# Side-chain swaps in a minibinder against a Bacteroidota SGNH hydrolase-type esterase

The surface covered by the 64-residue binder comprised a β-strand, neighbouring loops and two flanking helices of the target, an SGNH hydrolase-type esterase domain-containing protein from Bacteroidota. All structures and binding outcomes described here came from computation, and none was measured.

Target sequence: MLVRFREDVINLKPKAVVILAGTNDIAENTGSYDPDFTFGNITSMVKLAQANNIKVVLASVLPASAFRWRTSVQDVPNKIMQLNERLKNYAREQKLVYLDYHSALKNDQNGLSEDMAPDGVHPTPAAYKIMASLAQEALRKVLK

Starting binder: MELFEGTKGFGDIAEADKAFDEFLKYYEKAMKMSKKERRKARKAFRKKMRKKFPKLAFVADVED

The binder's first strand paired with target residues Lys15 to Leu20. Its first helix lay along the target from Pro123 to Arg140, and its N-terminal loop reached target Thr23, Asn24 and Trp69. Each mutant was compared with the parent sequence, meaning the best design up to that point. Swapped residues belong to the binder, and their contact partners to the target.

## 1. p.Gly6Trp + p.Phe10Val

In the binder's first strand, Gly6 formed a backbone hydrogen bond with target Leu20. Phe10 paired likewise with Lys15 and Ala16 and packed against Leu139. Predicted binding was reduced, and the mutant could not be placed reliably on the target. Crowding at position 6 or lost packing at position 10 may have disrupted the pairing, but the effects were not separable.

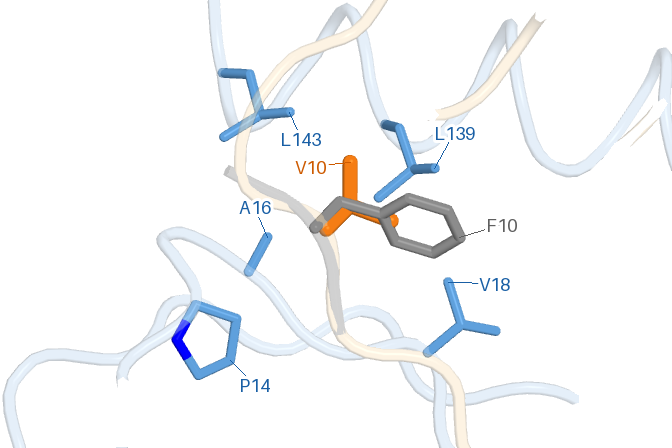
The p.Phe10Val swap near target Ala16, Val18 and Leu139, with the old side chain gray, the new one orange and target residues blue. The close-ups each come from a single predicted structure, whose polar contacts are dashed; the text counts only contacts that most of the models share.

## 2. p.Leu24Tyr

Leu24, in the first helix, rested against target Tyr128 and Lys129. Predicted binding was essentially unchanged, and the parent sequence was kept. Tyrosine preserved both contacts and added Pro125, suggesting room for a ring but little benefit from one.

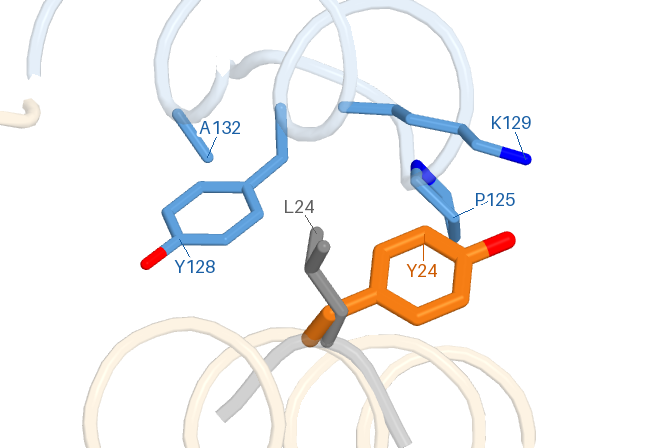
The p.Leu24Tyr swap beside target Pro125, Tyr128 and Lys129.

## 3. p.Thr7Val

Thr7, in the first strand, touched target Met1, Phe5 and Ile19. The swap was predicted to boost binding and entered the parent sequence. Valine kept these partners and added Val9 and Val17. Replacing a hydroxyl with a methyl probably suited this nonpolar patch while preserving the β-branched shape that strands favor.

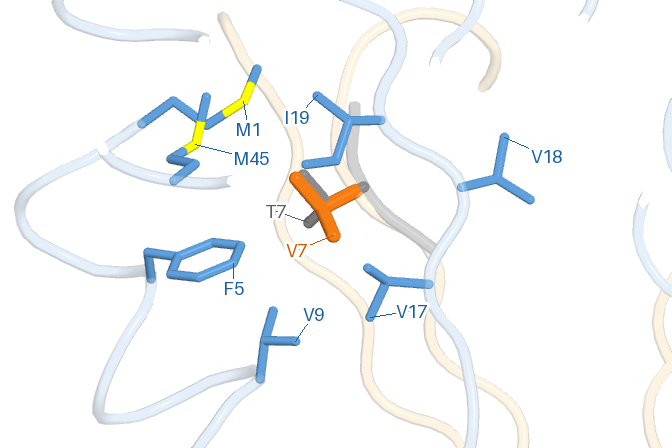
The p.Thr7Val swap among target Met1, Phe5, Val9, Val17 and Ile19.

## 4. p.Phe23Leu

From the first helix, Phe23 packed against target Tyr128. Leucine was predicted to diminish binding and was rejected. It had no stable partner, and binder Tyr27 lost its packing against target Pro123. The shorter side chain may have supported this region less well than a flat ring.

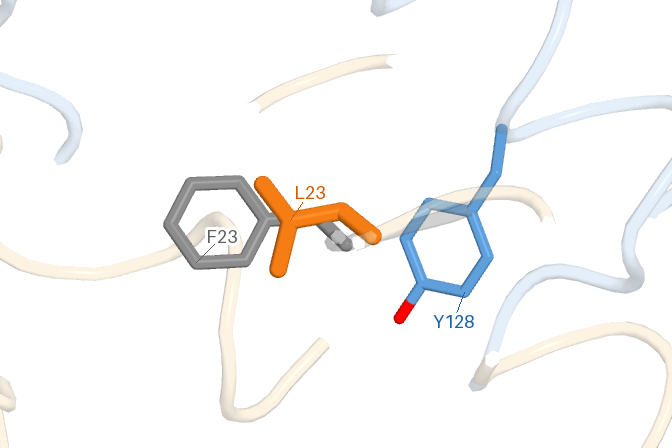
The p.Phe23Leu swap near target Tyr128.

## 5. p.Gly6Leu

Gly6 supplied a backbone hydrogen bond to target Leu20. With leucine there, predicted binding was reduced and the swap was dropped. That bond survived, but binder Glu5 lost contacts with target Leu20 and Thr23, and binder Val7 lost target Val9. Added bulk probably displaced these neighbours, which would also fit mutant 1.

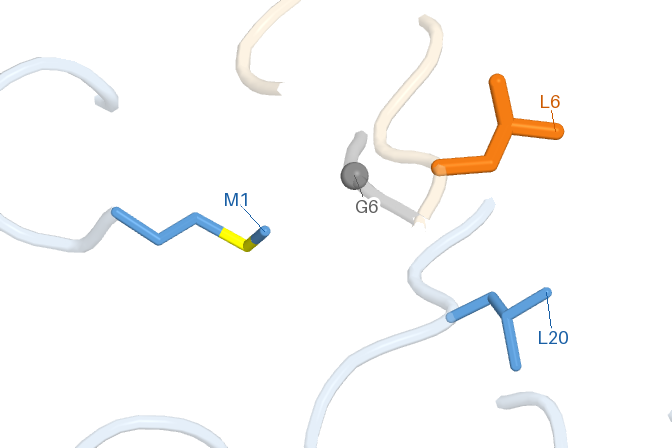
The p.Gly6Leu swap near target Met1 and Leu20.

## 6. p.Phe10Lys

Phe10 combined backbone pairing to target Lys15 and Ala16 with packing against Leu139. This swap diminished predicted binding and was discarded. The binder shifted, and Lys10 lay against Leu143 and Lys144 with none of the original contacts. A flexible, charged side chain was probably a poor anchor for this hydrophobic site.

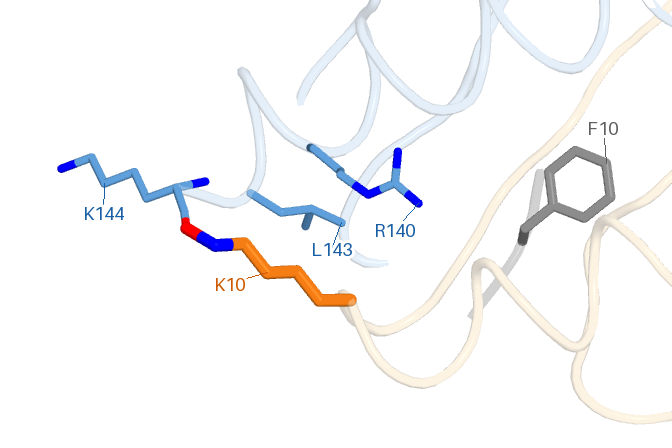
The p.Phe10Lys swap near target Arg140, Leu143 and Lys144, with the old binder superimposed on the new pose.

## 7. p.Phe23His + p.Val62Ser

Phe23 touched target Tyr128, while Val62, in the C-terminal loop, touched Asn24. The pair left predicted binding about the same and was not adopted. His23 retained Tyr128, whereas Ser62 had no lasting contact. Set beside mutant 4, this hinted that a ring suited position 23, although the second swap clouded the comparison.

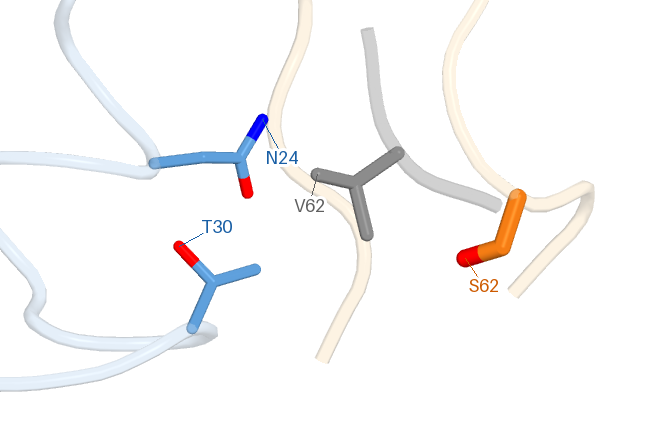
The p.Val62Ser swap near target Asn24 and Thr30.

## 8. p.Phe10Trp + p.Ala57Leu

Phe10 held the first strand against target Lys15, Ala16 and Leu139, and Ala57, in the second strand, met Val9 and Leu12. Predicted binding was sharply reduced, so neither swap was kept. No dependable binding arrangement emerged. Both side chains grew, making crowding plausible, but neither could be singled out.

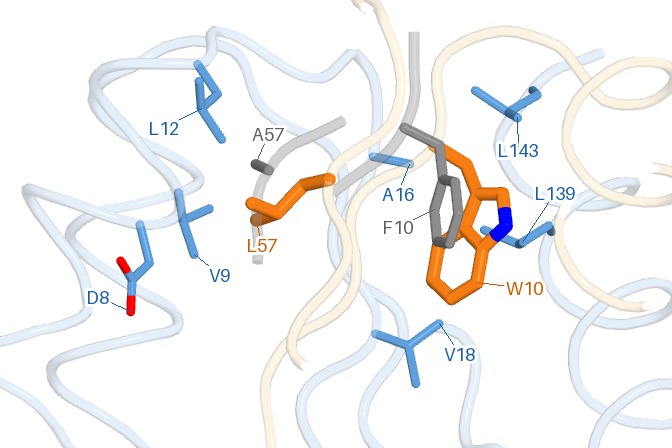
The p.Phe10Trp + p.Ala57Leu swaps near target Val9, Leu12, Val18 and Leu139.

## 9. p.Ala57Ser

Ala57 presented its methyl group to target Val9 and Leu12. Serine made no appreciable difference to predicted binding, and alanine stayed. Both contacts persisted, suggesting that the site tolerated a hydroxyl on a small side chain.

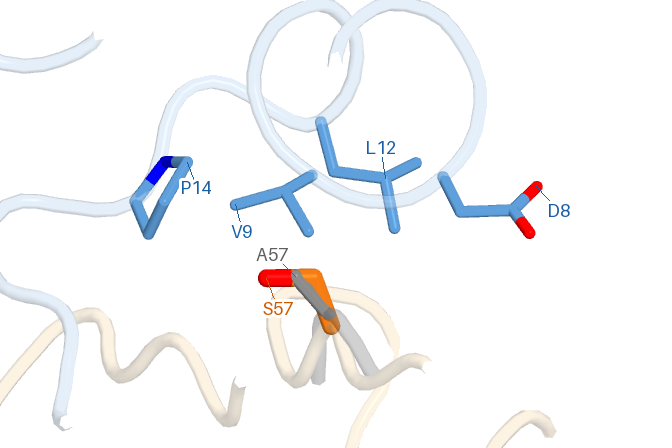
The p.Ala57Ser swap beside target Val9 and Leu12.

## 10. p.Ile13Met + p.Arg46Tyr

Ile13, in the first helix, packed against target Leu139 and Arg140, while Arg46, in the second, had no consistent partner. Predicted binding was improved, and both swaps joined the parent sequence. Met13 additionally reached Gln136 and Leu143, whereas Tyr46 stayed off the interface. Methionine's longer, flexible chain may have fitted the target helix better, but an indirect contribution from Tyr46 remained possible.

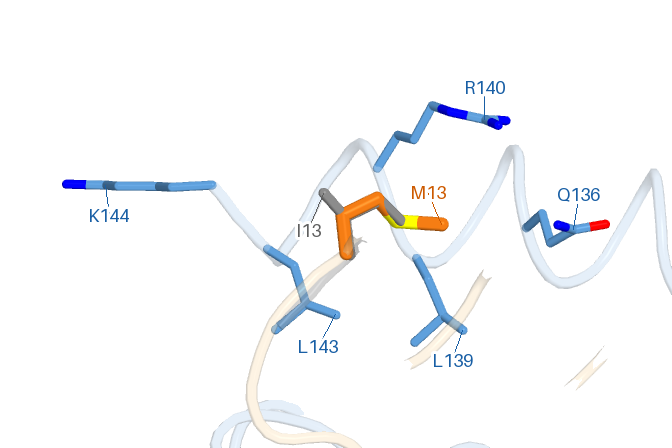
The p.Ile13Met swap against target Gln136, Leu139, Arg140 and Leu143.

## 11. p.Phe58Asn

Phe58, in the second strand, only grazed target Asp8. Predicted binding was effectively unchanged, and the parent sequence stood. Asparagine made the same marginal contact, suggesting that the ring contributed little directly.

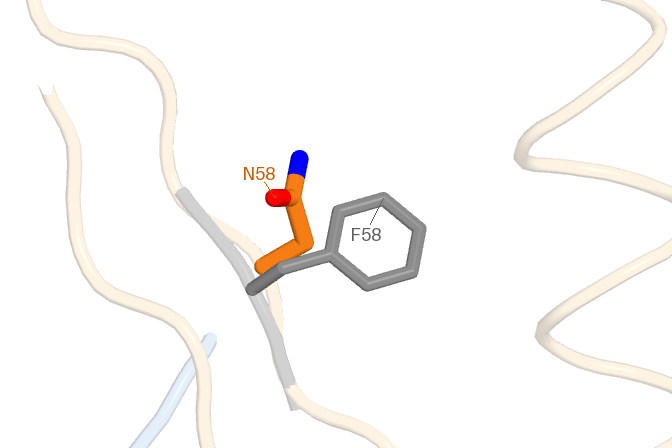
The p.Phe58Asn swap, with no target residue close enough to be drawn.

## 12. p.Gly9Tyr

Gly9, in the first strand, lay in faint contact with target Pro14, Ala16 and Val17. The mutant was predicted to diminish binding greatly and was set aside. Tyrosine gained no firm contact, while binder Val7 lost target Ile19, and binder Phe4 and Tyr27 lost packing against target Pro123. The ring probably disturbed how the whole strand was seated.

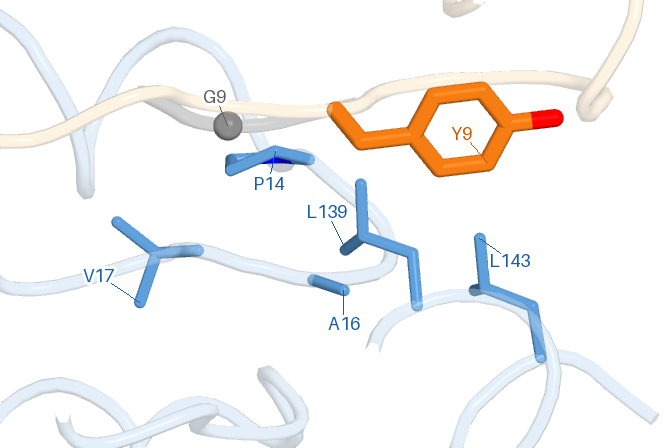
The p.Gly9Tyr swap near target Pro14, Ala16 and Val17.

## 13. p.Glu5Asp + p.Phe10Trp

Glu5, in the N-terminal loop, packed against target Leu20 and Thr23 and hydrogen-bonded to the latter. Phe10 contacted Lys15, Ala16 and Leu139. Together, the swaps markedly reduced predicted binding and were rejected. Trp10 kept those contacts and added Val18. Asp5 bonded to the backbone from Gly22 to Asn24, but lost Leu20 and sat near Asp25. Charge repulsion or tryptophan's bulk could have been responsible, and neither swap was tested alone.

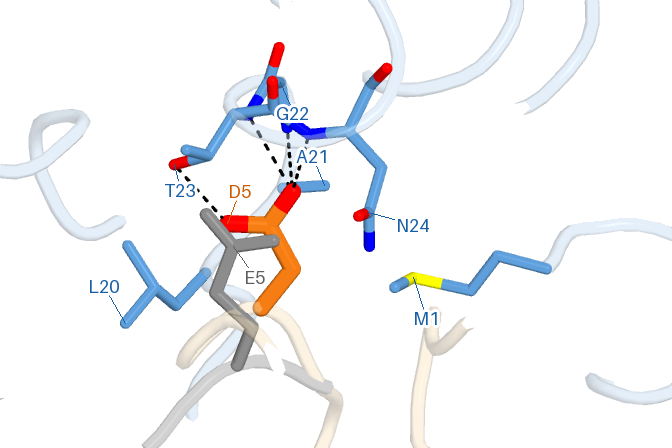
The p.Glu5Asp swap beside target Leu20, Gly22, Thr23 and Asn24.

## 14. p.Phe20Gln + p.Tyr27Thr

In the first helix, Phe20 covered target Ala132, Ala135, Gln136 and Leu139. Tyr27 packed against Pro123, Pro125 and Tyr128 and hydrogen-bonded to the Pro123 backbone. Predicted binding was reduced, and both residues were restored. Gln20 gained a hydrogen bond to Gln136 but lost Ala135 and Leu139, and Thr27 kept only Pro125. Binder Asp17 also lost its salt bridge to target Arg140. One new bond apparently could not offset the combined losses.

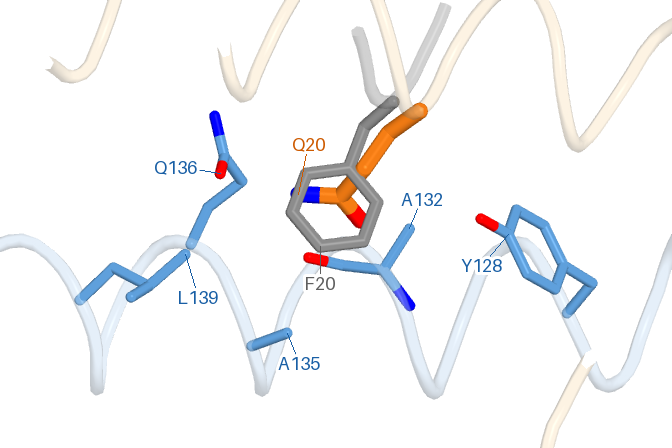
The p.Phe20Gln swap facing target Ala132, Ala135, Gln136 and Leu139.

## 15. p.Phe58Leu

Phe58 had only a glancing contact with target Asp8. Leucine was predicted to boost binding substantially and was carried forward. It too merely brushed Asp8. Elsewhere, binder Met1 gained target Thr23 and Asn24, while binder Phe4 and Phe23 lost target Tyr128. These contacts did not explain the gain. Since asparagine had been neutral, leucine may have helped the binder's own packing in a way that simply removing the ring did not.

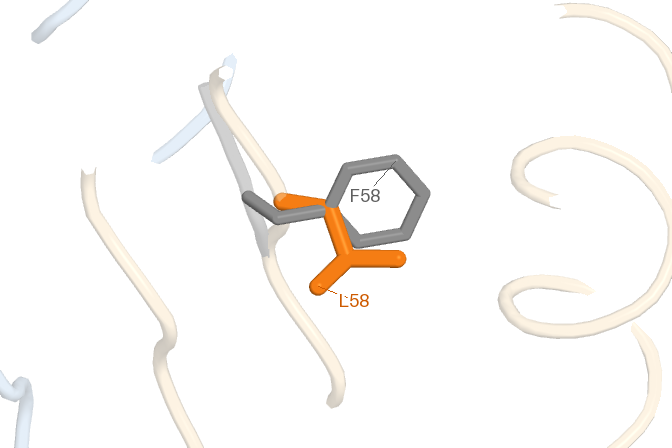
The p.Phe58Leu swap, with no target residue near enough to be shown.

## 16. p.Asp64Ala

The C-terminal Asp64 had no persistent target contact. Removing its side-chain charge left predicted binding much as before, and the swap was not retained. Alanine skimmed Asn29 and Thr30, consistent with a peripheral position.

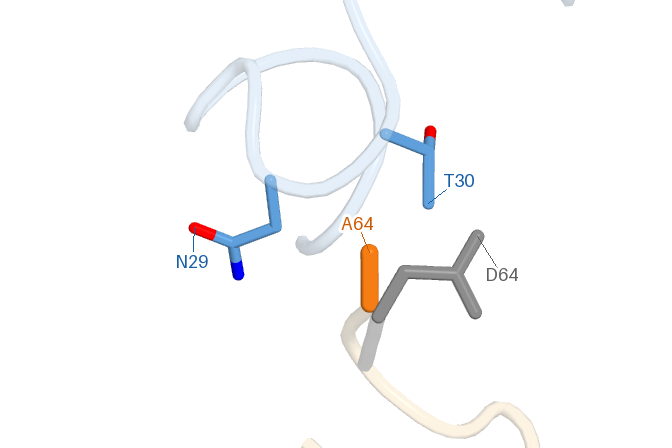
The p.Asp64Ala swap near target Asn29 and Thr30.

## 17. p.Glu5Tyr

Glu5 packed against target Leu20, Ala21 and Thr23, and hydrogen-bonded to the Thr23 side chain and the backbone from Gly22 to Asn24. Predicted binding was greatly reduced, so glutamate remained. Tyrosine touched Leu20 and Leu62 but made none of those bonds, and binder Met1 lost target Thr23, Asn24 and Trp69. The loop probably needed a carboxylate to accept hydrogen bonds, with mutant 13 hinting that glutamate's length also mattered.

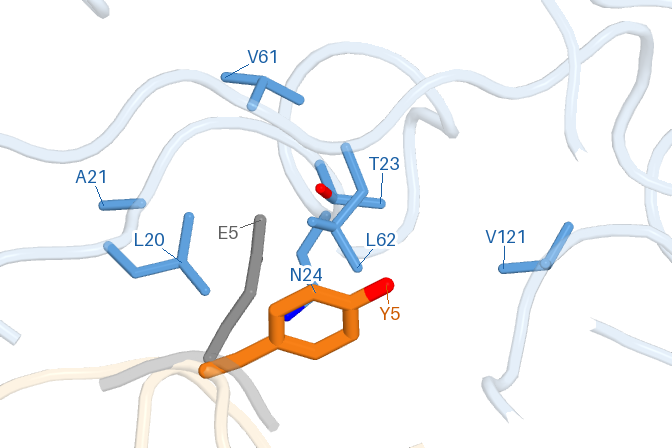
The p.Glu5Tyr swap near target Leu20, Thr23, Asn24 and Leu62.

## The resulting design and what the target favored

The best design was mutant 15, which carried p.Thr7Val + p.Ile13Met + p.Arg46Tyr + p.Phe58Leu. Its predicted binding was greatly improved over the start, and its interface was modelled with confidence.

Final binder: MELFEGVKGFGDMAEADKAFDEFLKYYEKAMKMSKKERRKARKAFYKKMRKKFPKLALVADVED

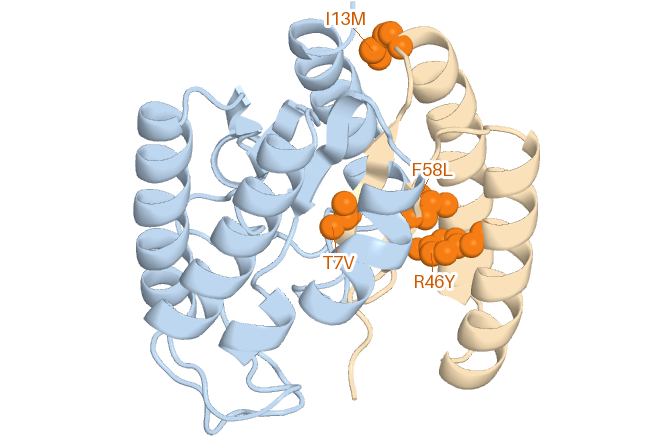
The whole final complex, with the target pale blue, the binder pale orange and side chains that differ from the start as orange spheres.

The predictions favored a binder strand paired with target Lys15 to Leu20, with glycine at binder positions 6 and 9, valine at 7 against the nonpolar patch, and phenylalanine at 10 against target Leu139. Just before the strand, they favored glutamate at 5, hydrogen-bonded to the target's Gly22 to Asn24 loop.

Along the binder helix, the preferred arrangement had Phe20 and Tyr27 covering the target helices, Asp17 paired with target Arg140, and Met13, whose benefit was seen only together with Tyr46. A ring at 23 appeared helpful, although its target contact did not persist. The second strand accepted a small residue at 57 and favored leucine at 58, for reasons the interface did not reveal.

The predictions argued against bulky residues at binder positions 6 and 9, lysine at 10, tyrosine at 5, and replacing the rings at 20 and 27 together with smaller polar groups.